# Editing a nanobody against a DUF2267 protein

A tryptophan is the most distinctive residue at this site on a DUF2267 domain-containing protein from Archangiaceae. The surface around it is mostly helical, mixing nonpolar side chains with glutamates and arginines. The binder is a 117-residue nanobody, numbered sequentially rather than by an antibody scheme. All structures and binding outcomes here are computed predictions, with no measurements behind them.

Target sequence: MSLKISREQMQAMVQNSEAMFLTALERLVRSEHAAVVADLPAELLQEMLRQACAAAKRYGMADPPDIAGFVMLMFEFGPQFHEHPAIHAVLTETSLPAHQRLQAVARNTAEPVWRAVEATLHKQRWFEGD

Starting nanobody: DVQLVESGGGVVQPGGSLRLSCVASGYLRLFHQLGWYRQAPGKEREKVAHINKSGTASYADSAKGRFTISRDESKNTVYLQMNSLRPEDTAAYYCRARMFFFLDDYWGQGTLVTVSS

Modelled complex:
């Protein structure tokens, strides 16, 4: 079977898939983090989700479950959780696939590191220039 | 690595109460869903209750009105309060934790609950 999909058709398919994924992410965040996002306008939450997905992709996450996991960490521990040196070191370990790096963050990061990240929640920014 | 340890099972009369505890060795806030399942002899393992990060709980029909799931993040513990126990509640009860959507699924070793006269 030869591939006959044009570049424009591929771009449309990616855009449609992204919109569906962002809708699913919004439902998940509103279910899991209702208190954090309860008063946020839908347009603002959608932009936060786009920023969160972009952050995950910068670490090489491509599969929807990996991106969703990273996004959930951002809503649980703040948009800059990944900047903590202990967490950043694991996320940038390129000898491992992105999924395994995310698993290692979740499994092996010590509780004091998570508590230190939580202590900075009030300082963390979703958007540049906050 | 994450481990789940259940406790609180035992023998109780019909109408009695038990509180099951499940202590996690990881940071409890990392689990997007926590729950209790049970398996009676000769039967398939079935859901009893789930609780998400928001504290929203859901129950199997057999548990509604009698069982309450809760979580205590300061103790890394999830609980199942079981009231008005019946002989059909006799089973091994298992704690389950799911870390991030589709990443990892963890089970405890189980604690036995026996409801008999």
């Amino acid at each position: 079977m030869s591939l006959k999909i044009s570049r424009e058709q591929m771009q449309a398919m990616v855009q449609n898939s992204e919109a569906m994924f962002l809708t699913a992410l919004e439902r998940l965040v509103r279910s899991e983090h209702a208190a954090v996002v309860a008063d946020l306008p839908a347009e603002l939450l959608q932009e936060m989700l786009r920023q969160a997905c972009a952050a995950a992709k910068r670490y090489g996450m491509a599969d929807p479950p990996d991106i969703a996991g990273f996004v959930m960490l951002m809503f649980e521990f703040g948009p800059q959780f990944h900047e903590h040196p202990a967490i950043h070191a694991v996320l940038t370990e390129t000898s491992l696939p992105a999924h395994q790096r995310l698993q290692a963050v979740a499994r092996n990061t010590a509780e004091p590191v998570w508590r230190a990240v939580e202590a900075t929640l009030h300082k963390q920014r979703w958007f540049e220039g906050d | 690595d994450v481990q789940l340890v259940e406790s609180g099972g035992g023998v109780v009369q019909p109408g009695g109460s038990l509180r099951l505890s499940c202590v996690a060795s990881g940071y409890l806030r990392l689990f997007h869903q926590l729950g209790w399942y049970r398996q009676a002899p000769g039967k398939e393992r079935e859901k009893v209750a789930h609780i998400n990060k928001s504290g929203t709980a859901s129950y199997a029909d057999s548990a509604k009105g009698r069982f309450t799931i809760s979580r205590d993040e300061s103790k890394n513990t999830v609980y199942l309060q079981m009231n008005s126990l019946r002989p059909e509640d006799t089973a091994a009860y298992y704690c389950r934790a799911r870390m991030f959507f589709f990443l990892d699924d963890y089970w405890g070793q189980g604690t036995l609950v026996t409801v008999s006269s």

Every edit is to the binder, and each variant is built from and compared with the best design so far.

## F101L, L103I and D104G

Q: Is predicted binding lower or higher after F101L, L103I and D104G in CDR3?

A: Neither; it is essentially the same, and the starting design stays. Binder residue 101 trades target L28 for A68. Binder I103 rests against target L102 and Q103, with a backbone hydrogen bond to the latter, while G104 gives up the salt bridge to target R107. Gains and losses may cancel.

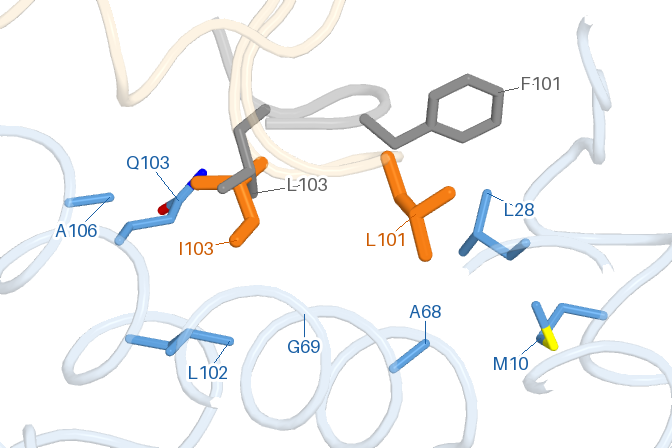
L103I and F101L near target L28, A68, L102 and Q103, with old side chains gray, new ones orange and target residues blue. Dashes in these pictures mark polar contacts in a single prediction; the discussion ignores those that don't recur across predictions.

## S54N

Q: What would you expect S54N in CDR2 to do to binding strength, if anything?

A: Probably nothing, according to the prediction. Neither serine nor asparagine keeps hold of the target, so the amide has no evident partner. The edit is dropped.

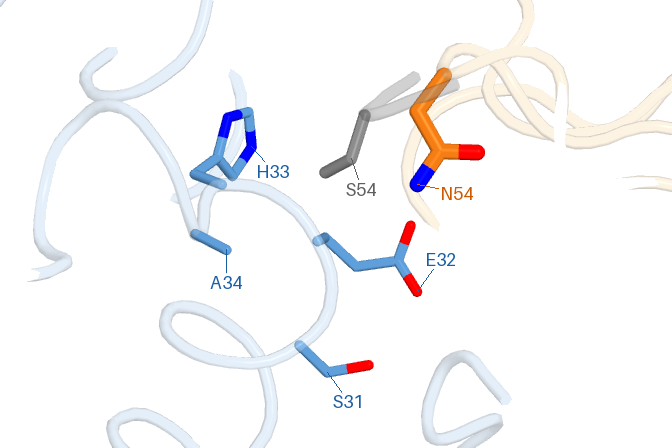
S54N beside target S31, E32 and H33.

## L103Y

Q: Does predicted binding survive L103Y in CDR3 intact?

A: Yes, intact, though no better, so the edit is not kept. The leucine only grazes target H99 and Q103, and tyrosine finds no lasting contact. This side chain seems to contribute little.

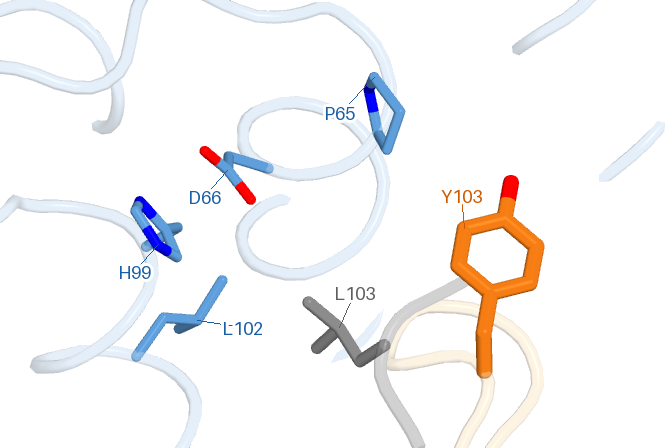
L103Y near target P65, H99 and L102.

## D104L

Q: What is the expected affinity change for the D104L variant in CDR3?

A: An increase, making this the best design so far. Leucine replaces the salt bridge to target R107 with nonpolar packing against the same residue. Binder Y106 loses its hydrogen bond to R107, but binder F101 gains target E32, and binder F102 gains target G69 and L73. Arginine has a hydrocarbon stem, and covering it while the loop settles may be worth more than an exposed charge pair.

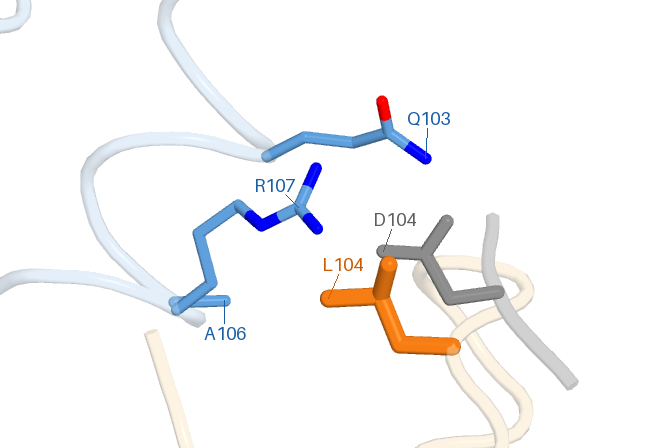
D104L with target Q103, A106 and R107.

## Y27F, F101W and L104F

Q: Does the variant with Y27F in CDR1 and F101W and L104F in CDR3 gain or lose predicted affinity?

A: It loses a great deal and is discarded. Binder Y27 lies against target F77, E111, W114, R115 and E118, and hydrogen-bonds to E118. Phenylalanine lacks the hydroxyl for such a bond, while the other edits add bulk where CDR3 meets target L28, E32, M72 and R107. No reliable complex emerges, so the cause is unresolved.

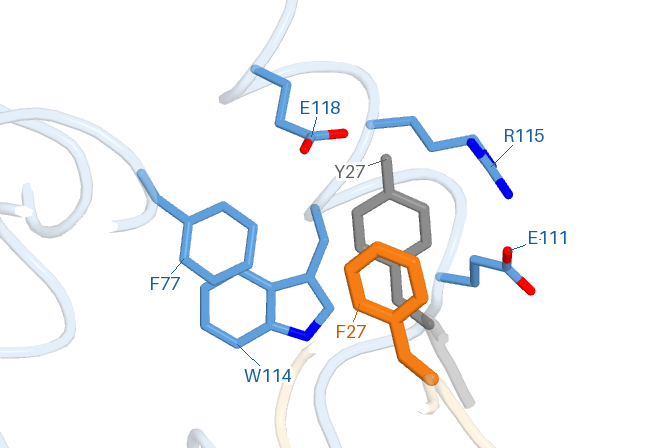
Y27F among target F77, E111, W114, R115 and E118.

## H32S, M99I and F102L

Q: Is modelled binding lower or higher after H32S in CDR1 with M99I and F102L in CDR3?

A: Neither, and none is carried forward. Binder residue 32 loses a faint touch on target E32, and residue 99 loosens from target A106. Leucine at binder 102 gives up target G69, L73 and A106 but keeps target L102 and the backbone hydrogen bond to Q103, which binder L104 now also meets. The aromatic ring appears dispensable.

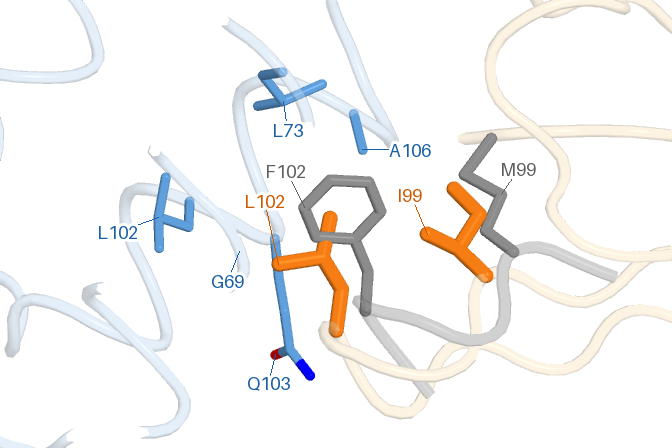
F102L and M99I near target G69, L73, L102, Q103 and A106.

## F101N, L103F and L104H

Q: What would you expect F101N, L103F and L104H in CDR3 to do to binding?

A: Probably weaken it greatly: the prediction cannot place this variant with confidence, and it is dropped. Polar side chains replace the phenylalanine against target L28, E32 and M72 and the leucine against target R107. Losing two nonpolar contacts is a plausible cause, though the new ring at binder 103 cannot be cleared.

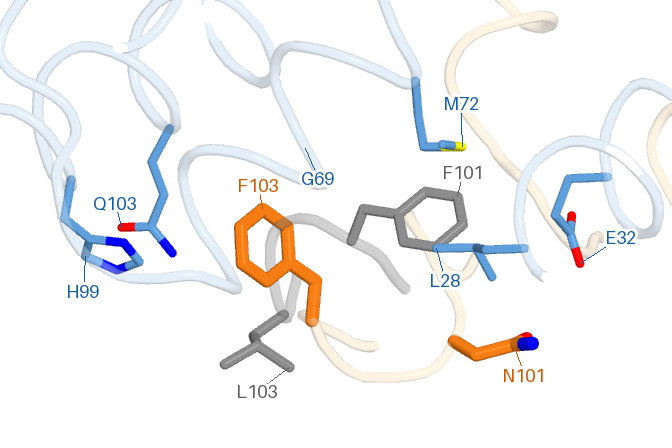
F101N and L103F, with the variant laid onto the earlier design's pose, near target L28, E32, M72 and Q103.

## L104M

Q: Does computed binding survive L104M in CDR3 intact?

A: No, it weakens, so leucine stays. Methionine settles against target Q103 instead of R107. Both side chains are nonpolar, which suggests that shape matters too: branched leucine may fit the arginine better than a flexible, unbranched chain.

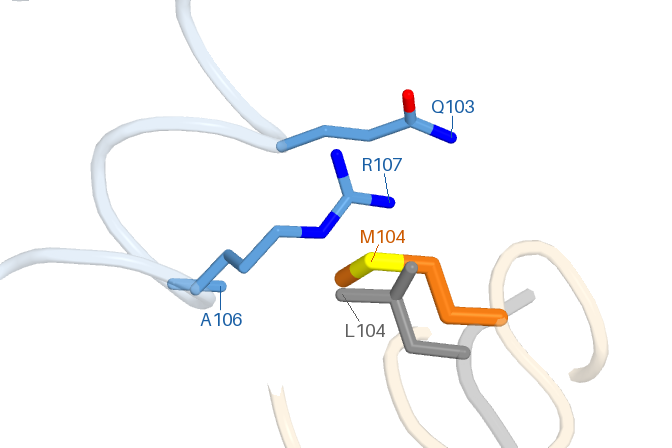
L104M with target Q103, A106 and R107.

## F100T, F101L and F102L

Q: What is the expected affinity change for F100T, F101L and F102L in CDR3?

A: An increase, and all three edits join the best design so far. Binder residue 100 has no persistent contact before or after. Binder L101 moves from target L28, E32 and M72 to A68 and G69, whose tiny side chains allow a close approach. Binder L102 keeps target G69, L73, L102 and the Q103 backbone bond, losing A106. Binder M99 shifts from target A106 to M72, while binder L104 gains target A106 and binder R29 gains target F77.

A slimmer loop may seat better. Both leucine edits also appear in earlier variants with unchanged predictions, so no single edit earns the credit.

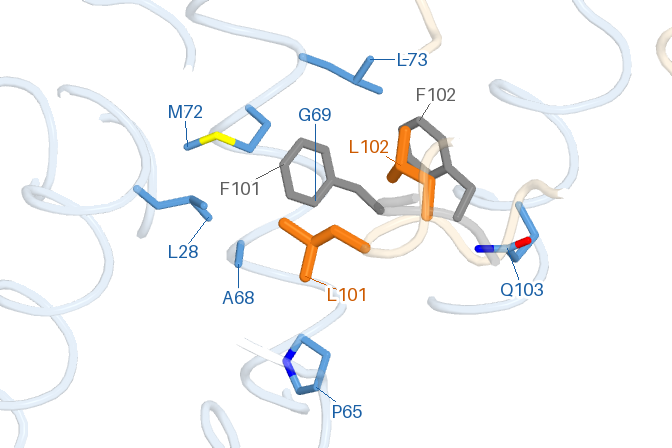
F102L and F101L near target L28, A68, G69, M72, L73 and Q103.

## L101Y

Q: Does the L101Y variant in CDR3 gain or lose predicted affinity against the best design so far?

A: It loses affinity, and leucine is retained. Tyrosine leaves target A68 and G69 for L28 and M72, much as phenylalanine sits in earlier designs. Binder M99, L102 and L104 lose target M72, L73 and A106, respectively. The larger ring seems to disturb the fit of the whole loop.

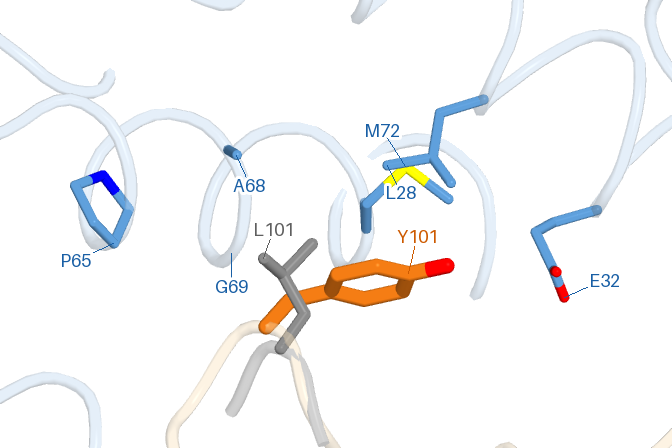
L101Y among target L28, A68, G69 and M72.

## R29K and L30V

Q: Is predicted binding lower or higher after R29K and L30V in CDR1?

A: Higher, and the pair enters the best design so far. Lysine preserves arginine's contact with target F77 and its salt bridges to target E76 and E118. Valine keeps target W114 and adds F77 and A106. In the binder framework, V2 reaches target R107 and S74 gains a backbone hydrogen bond to target R115, although CDR3 loses contacts with target G69, M72 and L73. Smaller side chains may let this side of the nanobody sit closer, but neither edit is tested alone.

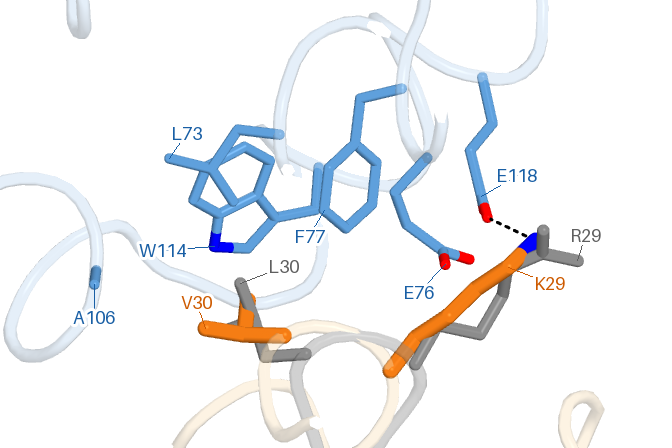
R29K and L30V with target E76, F77, A106, W114 and E118.

## S54N with the edited CDR1 and CDR3

Q: What would you expect S54N in CDR2 to do on this background?

A: Probably nothing; the computed result is unchanged, and serine stays. It brushes target S31 and E32, whereas asparagine brushes only S31. Both seem too peripheral to matter.

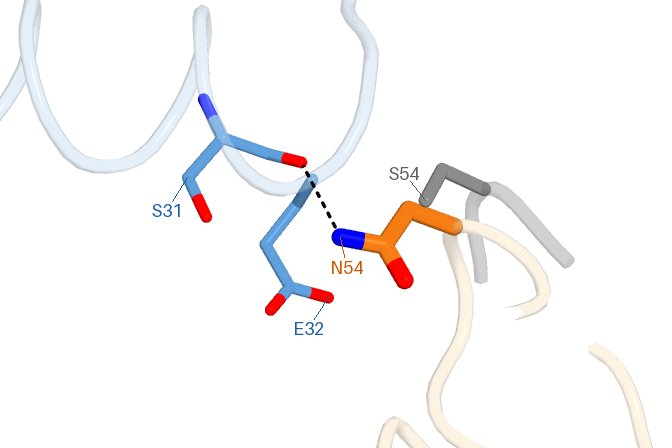
S54N beside target S31 and E32.

## Y27E, L103Y and Y106S

Q: Does modelled binding survive Y27E in CDR1 with L103Y and Y106S in CDR3?

A: No, it weakens sharply, and the variant is rejected. The nanobody adopts a different pose, with E27 forming a salt bridge to target R107 instead of lying against F77 and W114. Binder Y103 meets target P65, and binder S106 loses tyrosine's light touch on R107. Since L103Y alone is neutral on the starting design, suspicion falls on Y27E, which swaps a ring for an acid in a site flanked by target E111 and E118. This remains an inference.

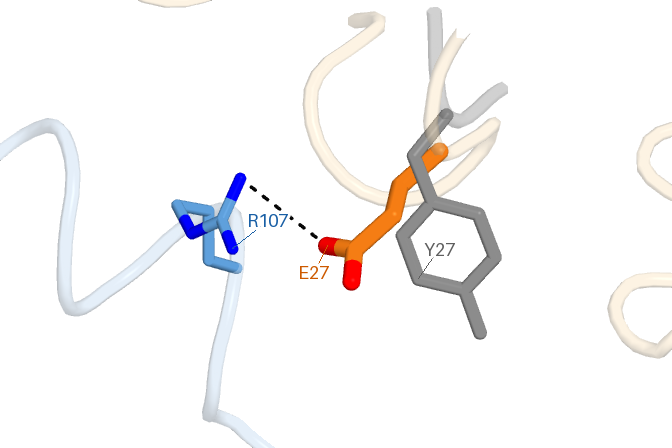
Y27E and target R107, with the old binder laid onto the new pose.

## Y27N, L102M and L103I

Q: What is the expected affinity change for Y27N in CDR1 with L102M and L103I in CDR3?

A: A decrease, so none is kept. Asparagine still reaches target F77 and W114 but loses E111, R115 and E118. Hydrogen bonds from binder framework residues E73 and S74 to target R115, and from binder N76 to target E111, also disappear. CDR3 gains contacts: M102 adds target G69 and L73, and I103 meets target R7 and bonds to Q103 through the backbone. These apparently cannot repay the losses around binder 27.

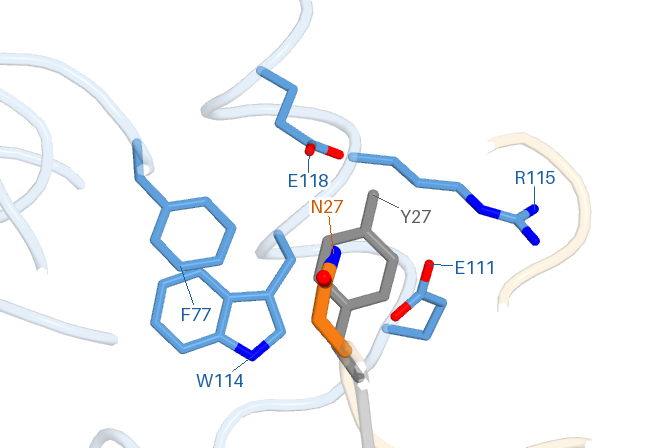
Y27N among target F77, E111, W114, R115 and E118.

## N52L and S54N

Q: Does the variant with N52L and S54N in CDR2 gain or lose predicted affinity?

A: Neither; affinity is conserved, and the edits are set aside. Binder residue 52 stays clear of the target in both forms. Binder N54 hydrogen-bonds to the backbone of target S31, while binder L104 slips off target R107. An added hydrogen bond need not bring a net gain.

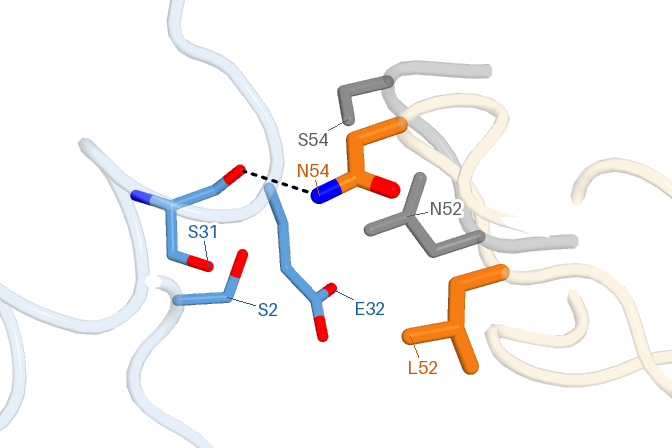
S54N and N52L near target S2, S31 and E32.

## Y27Q and L102D

Q: Is predicted binding lower or higher after Y27Q in CDR1 and L102D in CDR3?

A: Much lower, with no dependable binding geometry, so the variant is discarded. Glutamine removes the ring lying against target F77 and W114, and aspartate puts a charge where binder L102 meets target L102. Either could be costly, and their effects cannot be separated.

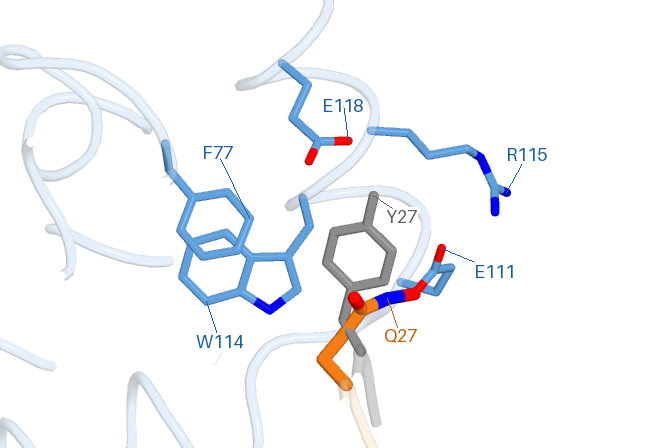
Y27Q with target F77, E111, W114, R115 and E118.

## H32S and K53I

Q: What would you expect H32S in CDR1 and K53I in CDR2 to do to binding?

A: Probably nothing, as modelled, and neither is adopted. Binder residue 32 only skims target E32 either way. Isoleucine trades the salt bridge to target E76 for contact with target H33, and binder M99 gains target L73. That salt bridge appears replaceable.

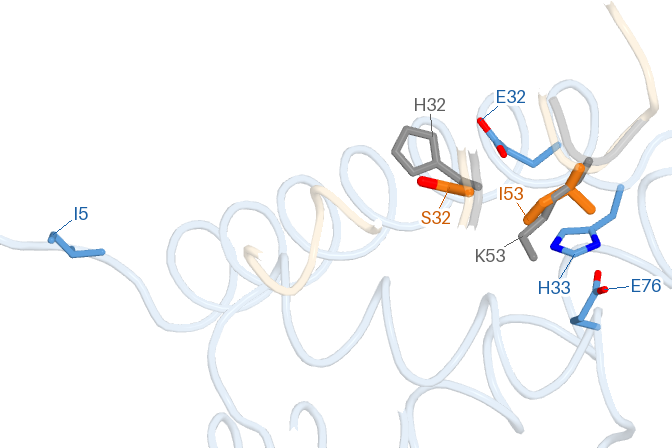
K53I and H32S near target E32, H33 and E76.

## The resulting design

The best design overall carries R29K, L30V, F100T, F101L, F102L and D104L. It is predicted to bind far better than the start, with a confidently modelled interface.

Final sequence: DVQLVESGGGVVQPGGSLRLSCVASGYLKVFHQLGWYRQAPGKEREKVAHINKSGTASYADSAKGRFTISRDESKNTVYLQMNSLRPEDTAAYYCRARMTLLLLDYWGQGTLVTVSS

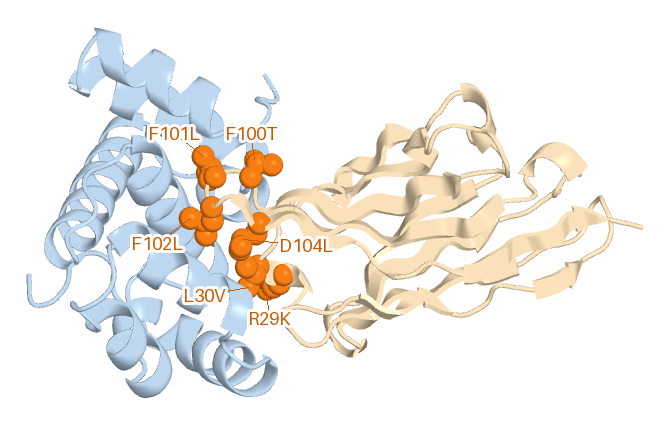
The whole final complex, with the target pale blue, the binder pale orange and side chains that differ from the start as orange spheres.

## What this target wants

In CDR1, the predictions favor tyrosine at binder 27, lying against target F77 and W114 and hydrogen-bonding to E118. Every variant replacing it fares worse, though always with other edits present. They also favor a positive side chain at binder 29 between target E76 and E118, paired with a compact nonpolar one at 30. Framework contacts with target R107, N108, E111 and R115 complete this side.

In CDR3, they favor leucines: binder 101 against target P65, A68 and G69; binder 102 against target L102, with a backbone bond to Q103; and binder 104 against target Q103 and R107. Binder positions 32, 52 to 54 and 103 look tolerant of the edits tried.

The predictions argue against tyrosine at binder 101, methionine or aspartate at 104 and, less certainly, polar replacements for the other CDR3 leucines that carry the interface, 101 and 102.